The binder covers a largely helical surface of a phage tail assembly protein from Coprobacillaceae, where hydrophobic side chains lie among charged and polar ones. It is a 63-residue minibinder that meets this surface with two helices. All structures and binding outcomes here are computer predictions, not measurements.

Target sequence: MVEKAKRKPFIIWKIGEEEYKLKLTTGEISRLEQMYGGSLINLLNTETGMTPLCTMLDITHGGLQKFNSNIDRSDVNDMFDRYIDEGGSQTEFLSDVLIPLFQVSGFFSGALETKMEKEMAEAKKNL

Starting binder: QKRRERRRIRKRALIYLLAAERLERYLAQNDPGNIGGDDRQALRQIIRIFRTIARRELARLRQ

Predicted complex (target, then binder):
């Protein structure tokens, strides 16, 4: 029990000076998987590269619901527009927001999460 | 200054390329029996995403 990896309770999406907590609950994961007809983890793996923006924002909307149930899907479009206006990018969103969202939402085993953190830290250290 | 931004872009790209390479070595070193199928699939997705991120960052330098 004590040796079990602990996950962060949420991640933060910063849009300018605003911060939004994100975590996918089981209910939101189930809803999104019904919508797409498959496992959400497979949606991150496209044959052409990056997941389509619409898919990224559907997942983000789901991740917002636990802490921001008043935010609807169209609001997320406006939020993303502001994120871009503040200097964000789709590539940075994927790496800084979506991958961490999947990590805190239980898509990866604790062992894999530990390994990912270690390898990112080692990569940064070499630069 | 534009020079500082290009260094930042290059550094981000290199970080993701190195992380992807290290994770790929981890995947290659671990026999399929040592890494669960879900973890292998997730790891492959992450490696692909990291390389895509790096590729797009490097493309910004060519513009």
């Amino acid at each position: 029990m004590v040796e079990k990896a602990k996950r962060k309770p949420f991640i933060i999406w910063k849009i300018g000076e605003e911060e939004y907590k994100l975590k996918l609950t089981t209910g939101e994961i189930s809803r999104l998987e019904q919508m797409y007809g498959g496992s959400l983890i497979n949606l991150l793996n496209t044959e052409t590269g990056m997941t389509p923006l619409c898919t990224m924002l559907d997942i983000t909307h789901g991740g917002l619901q636990k802490f921001n149930s008043n935010i609807d899907r169209s609001d997320v479009n406006d939020m993303f527009d502001r994120y871009i206006d503040e200097g964000g990018s789709q590539t940075e969103f994927l790496s800084d927001v979506l991958i961490p969202l999947f990590q805190v939402s239980g898509f990866f085993s604790g062992a894999l999460e530990t390994k990912m953190e270690k390898e990112m830290a080692e990569a940064k250290k070499n630069l | 200054q534009k020079r500082r931004e290009r260094r930042r872009i290059r550094k981000r790209a290199l970080i993701y390329l190195l992380a992807a390479e290290r994770l790929e070595r981890y995947l290659a070193q671990n026999d399929p029996g040592n890494i669960g199928g879900d973890d292998r699939q997730a790891l492959r997705q992450i490696i692909r995403i990291f390389r895509t991120i790096a590729r797009r960052e490097l493309a910004r330098l060519r513009q």

Each trial edits the running best, initially the starting binder, and is compared with it. Only predicted improvements are carried forward.

Trial 1. Were the binder to carry L14A, how would it fare?

Prediction: likely on par with the running best. Leu14, in the binder's first helix, rests against the target's Leu127, and alanine still reaches that residue. The extra bulk of leucine appears dispensable.

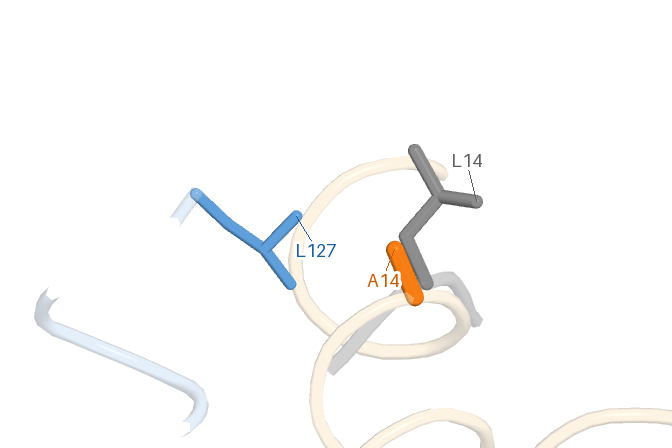
L14A beside the target's Leu127, with the old side chain gray, the new one orange and target residues blue. In every panel, a dashed line is a polar contact in that particular model; the text follows the consensus of the predictions, so the two can differ.

Trial 2. Does T52I reduce affinity for the target?

Prediction: no, affinity seems steady. In the binder's second helix, Thr52 touches the target's Met50, whereas isoleucine touches neighbouring Gly49. The more hydrophobic side chain shifts the contact along this loop without evident benefit.

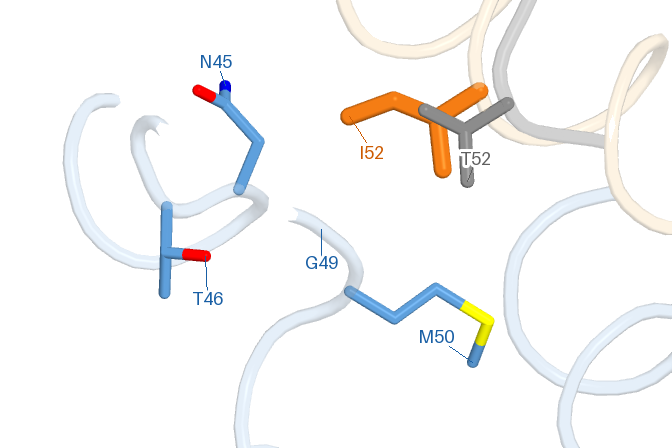
T52I with the target's Asn45, Thr46, Gly49 and Met50.

Trial 3. Gain, loss or no change from Q41T?

Prediction: no change. The binder's Gln41, in the second helix, hydrogen-bonds to the target's Asn42, while the shorter threonine finds no lasting partner. That bond probably contributes little, as is common where water can take its place.

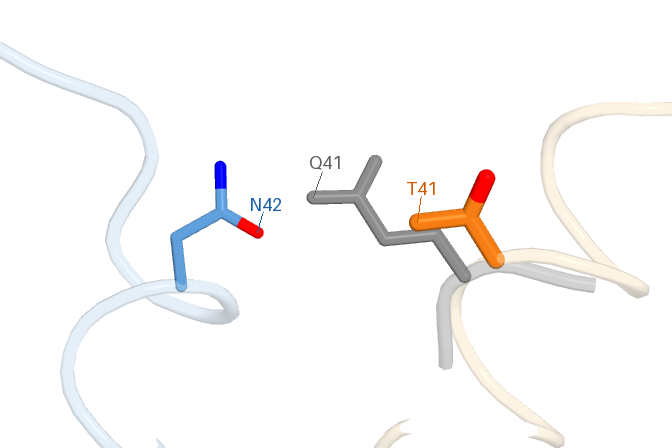
Q41T near the target's Asn42.

Trial 4. Would the binder bind better or worse after I53S?

Prediction: worse, apparently. Ile53, in the binder's second helix, lies against the target's Thr91 and Ser95. With serine, no reliable bound arrangement emerges, so new contacts cannot be read. A small polar side chain plausibly leaves this space underfilled.

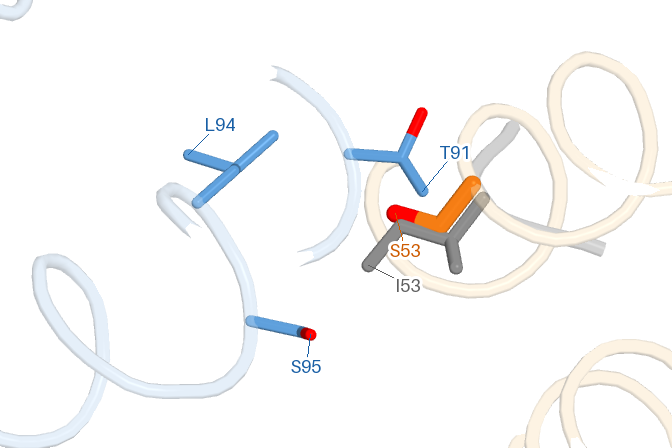
I53S with the target's Thr91, Leu94 and Ser95.

Trial 5. How would a binder carrying R48P compare?

Prediction: likely better. Arg48, in the binder's second helix, touches the target's Asn45 and hydrogen-bonds to the backbone of Thr46. Proline keeps only the Asn45 contact, while the binder's Ile53 now reaches the target's Leu94. Proline usually disturbs helices, so a small, favorable repositioning is possible, though the contacts do not settle the cause. R48P joins the running best.

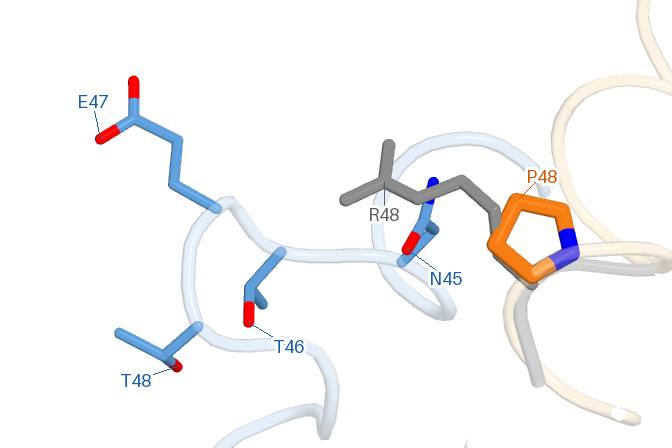
R48P beside the target's Asn45, Thr46, Glu47 and Thr48.

Trial 6. Does D39F weaken binding?

Prediction: yes, affinity seems to fall sharply. The binder's Asp39, in the second helix, hydrogen-bonds to the target's Ser109 and touches Leu112. Phenylalanine leaves the complex without a dependable model. Its ring cannot supply that hydrogen bond and may be too large for the site.

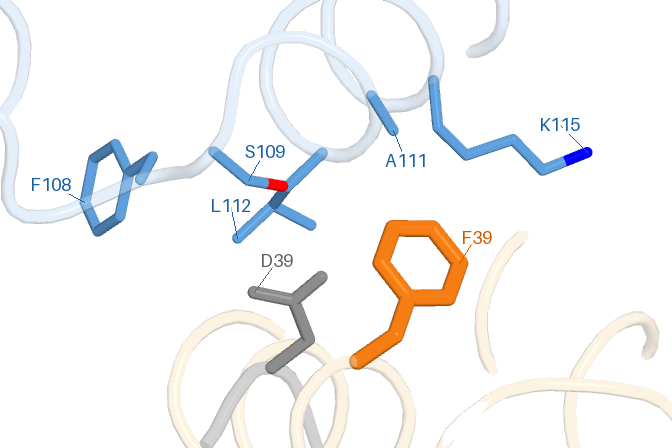
D39F with the target's Phe108, Ser109, Ala111, Leu112 and Lys115.

Trial 7. Gain, loss or no change from I53K?

Prediction: a large loss. The binder's Ile53 now nestles against the target's Thr91, Leu94 and Ser95, and the lysine variant cannot be placed with confidence. Burying a charge there is probably costly. Together with serine, this suggests a need for hydrophobic packing.

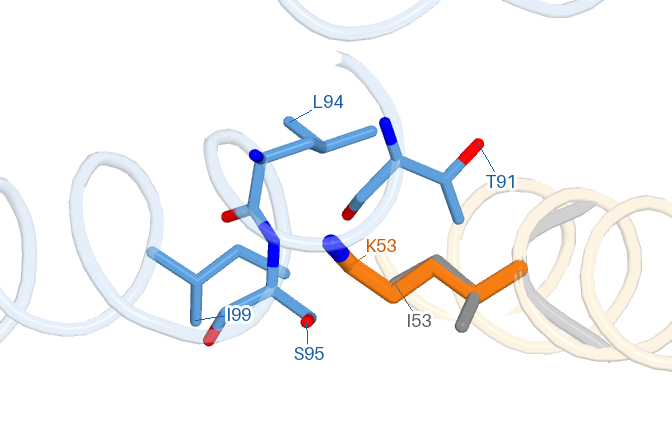
I53K laid onto the earlier design's pose, with the target's Thr91, Leu94, Ser95 and Ile99.

Trial 8. Is binding better or worse after R8A?

Prediction: worse. Arg8, in the binder's first helix, forms a salt bridge with the target's Glu92, which alanine cannot replace. Bridges from the binder's Arg12 to the target's Asp96 and from the binder's Arg60 to Glu92 also disappear. This acidic patch seems to favor positive charge opposite it.

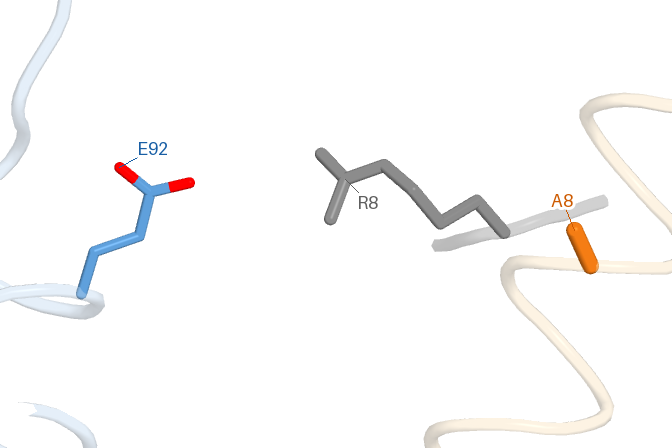
R8A near the target's Glu92.

Trial 9. Were the binder to carry R55H and R60L together, how would it fare?

Prediction: likely worse. Both edits lie in the binder's second helix. Position 55 has no persistent target contact before or after, while leucine at 60 gives up arginine's salt bridge to the target's Glu92. That lost bridge is a plausible cause, but the edits are not tested separately.

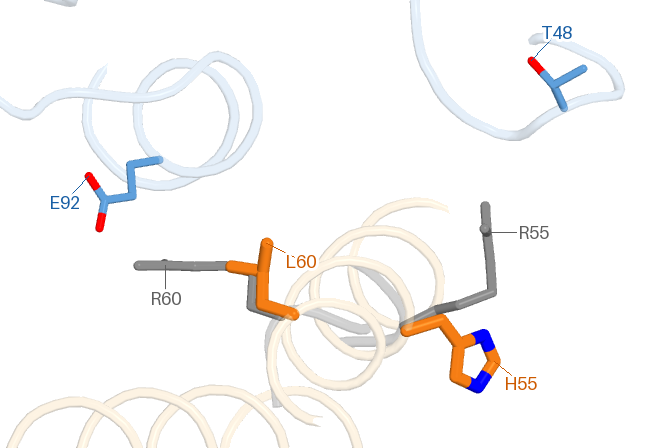
R55H and R60L with the target's Thr48 and Glu92.

Trial 10. Does R56K reduce affinity?

Prediction: yes, affinity seems to decrease. The binder's Arg56, in the second helix, lies against the target's Met50 and Thr91. Lysine keeps only Thr91, and the binder's Arg8 loses its bridge to the target's Glu92. With the charge preserved, lost contacts are the likelier explanation.

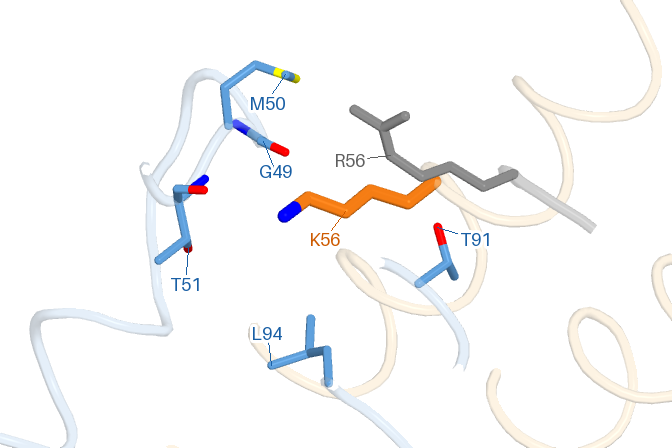
R56K with the target's Gly49, Met50, Thr51, Thr91 and Leu94.

Trial 11. Gain, loss or no change from L18R?

Prediction: a large gain. Leu18, in the binder's first helix, touches the target's Ala123. Arginine retains that contact, reaches Leu127 and hydrogen-bonds to the backbone of Ala123 and Lys125. A target helix ends here, and its exposed carbonyl oxygens probably suit a long, positively charged hydrogen-bond donor. L18R is carried forward.

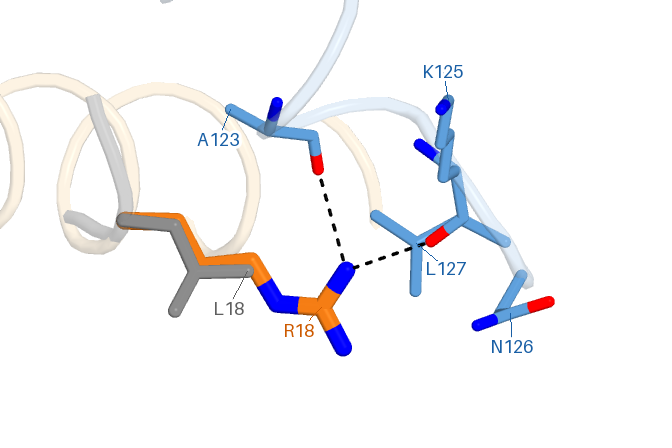
L18R with the target's Ala123, Lys125, Asn126 and Leu127.

Trial 12. Would binding be better or worse after I53Y?

Prediction: much worse. Where the binder's Ile53 meets the target's Thr91, Leu94 and Ser95, tyrosine touches only Ser95. The binder's Arg8 and Arg12 also lose their bonds to the target's Glu92 and Ser95, respectively. With serine, lysine and tyrosine all disfavored, the site appears to need both a nonpolar side chain and the right size.

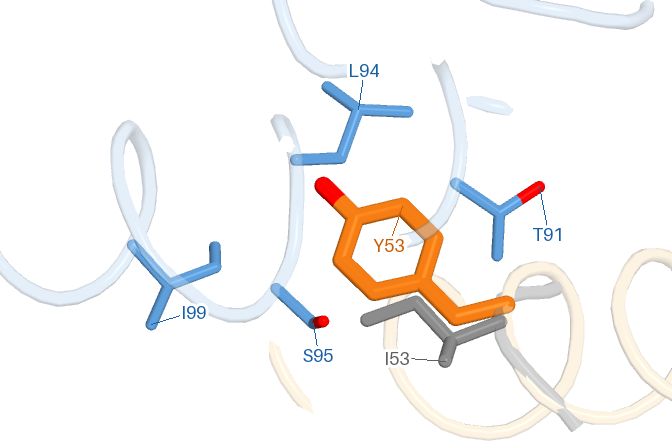
I53Y with the target's Thr91, Leu94, Ser95 and Ile99.

Trial 13. How would the binder fare with I15T and E57F?

Prediction: likely better. In the binder's first helix, Ile15 touches the target's Lys124 and Leu127, while threonine touches Met120 and Lys124. In the second, Glu57 rests on the target's Thr91 close to the like-charged Glu92. Phenylalanine lies against both, and the binder's Arg12 gains a salt bridge to Glu92. Relief of repulsion may help, but neither edit can be credited alone. Both enter the running best.

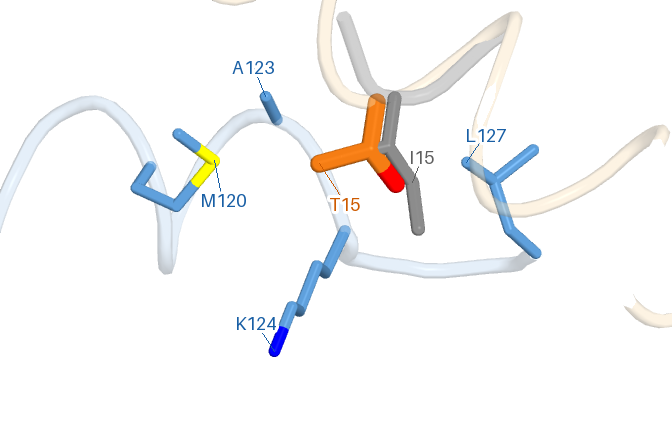
I15T with the target's Met120, Ala123, Lys124 and Leu127.

Trial 14. Does R56E lower affinity?

Prediction: no, affinity seems steady. Like the binder's Arg56, glutamate contacts the target's Met50 and Thr91, and it exchanges a hydrogen bond to Thr91 for one to the Met50 backbone. Since lysine loses Met50 and fares worse, reaching that residue may matter more than charge.

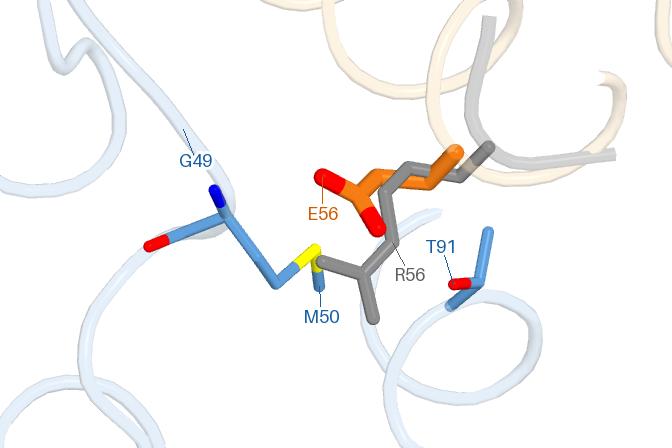
R56E with the target's Gly49, Met50 and Thr91.

Trial 15. Gain, loss or no change from R22Q with I49V?

Prediction: no change. Arg22, in the binder's first helix, touches the target's Glu119 and Glu122 and forms a salt bridge with Glu119. Glutamine keeps only the packing against Glu119. In the second helix, valine preserves Ile49's contacts with the target's Leu44, Asn45, Leu94 and Ile99. The bridge seems dispensable, at least in this pairing.

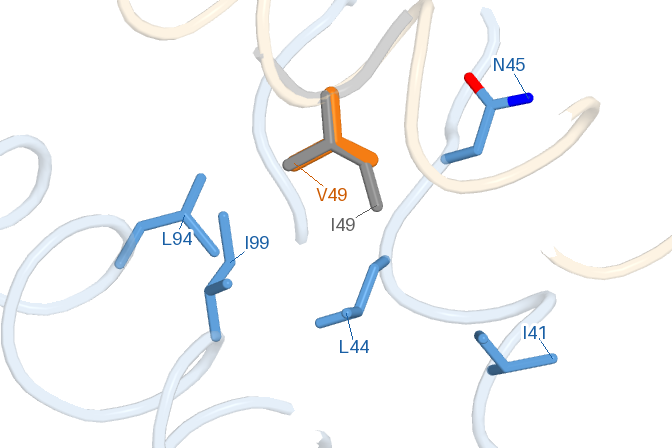
I49V with the target's Ile41, Leu44, Asn45, Leu94 and Ile99.

Trial 16. Would the binder bind better or worse after L43K?

Prediction: worse, apparently. The binder's Leu43, in the second helix, leans on the target's Leu112, whereas lysine makes no stable target contact. Nearby hydrogen bonds rearrange, with the binder's Asp38 replacing Asp39 as partner to the target's Ser109. A charged side chain seems a poor substitute in this leucine pairing.

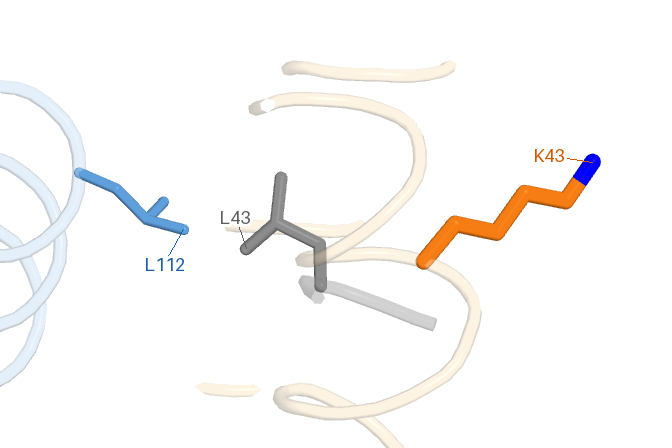
L43K beside the target's Leu112.

Trial 17. Were the binder to carry Y16F and I49A, how would it compare?

Prediction: likely on par. In the binder's first helix, phenylalanine matches Tyr16's contacts with the target's Ser95 and Met120, so the hydroxyl looks unnecessary. Alanine gives up Ile49's close packing and only grazes the target's Leu44, Thr46 and Ile99. The contacts do not explain why so much shrinkage is tolerated.

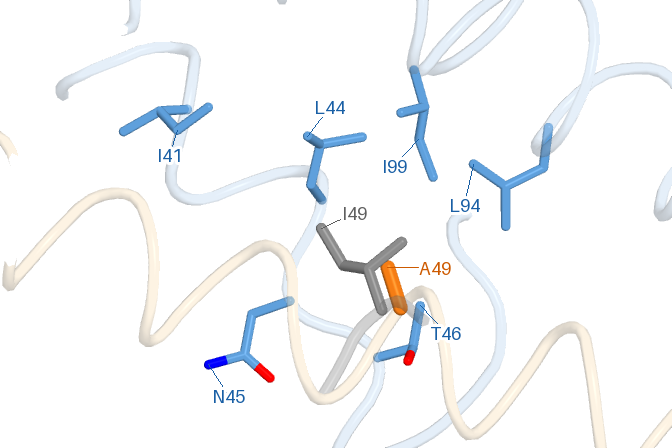
I49A with the target's Ile41, Leu44, Asn45, Thr46, Leu94 and Ile99.

Trial 18. Does R22H reduce affinity?

Prediction: yes, affinity seems to decrease. Histidine touches and hydrogen-bonds to the target's Glu119, but lacks Arg22's salt bridge and Glu122 contact. The glutamine variant lacks those too and holds level, so they are an incomplete explanation. The rigid ring may fit less well, since the binder's Ala19 also loses the target's Met120.

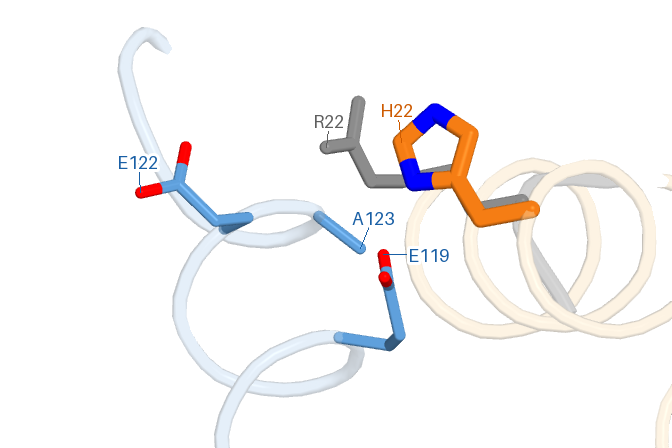
R22H with the target's Glu119, Glu122 and Ala123.

The best design overall comes from trial 13. It carries I15T, L18R, R48P and E57F, and is predicted to bind far better than the starting binder, with a confidently modelled interface.

Final binder: QKRRERRRIRKRALTYLRAAERLERYLAQNDPGNIGGDDRQALRQIIPIFRTIARRFLARLRQ

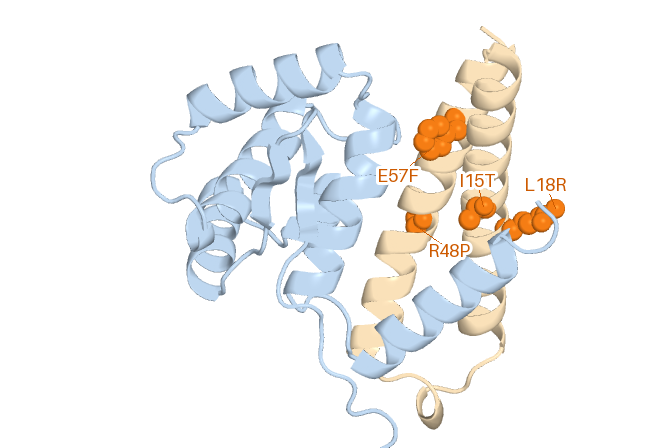
The final complex, with the target pale blue, the binder pale orange and side chains that differ from the start as orange spheres.

For this target, the predictions favor a medium-sized hydrophobic side chain at binder position 53, against the target's Leu94 and Ser95, and leucine at 43, against the target's Leu112. They favor arginine at binder position 18, bonding to the backbone at the end of a target helix, and aspartate at 39, bonding to the target's Ser109. Opposite the target's acidic Glu92 and Asp96, they favor keeping the binder's Arg8, Arg12 and probably Arg60. The binder's Pro48 is favored too, as are Thr15 and Phe57 as a pair.

Binder position 56 appears to need a side chain that reaches the target's Met50, and 22 seems to suit a flexible polar one. Positions 14, 41 and 52 accept the edits tried, as do 16 and 49 in combined edits. The predictions argue against small polar, charged or bulky aromatic residues at binder position 53, phenylalanine at 39, lysine at 43 or 56, histidine at 22, and stripping positive charge from around the target's Glu92.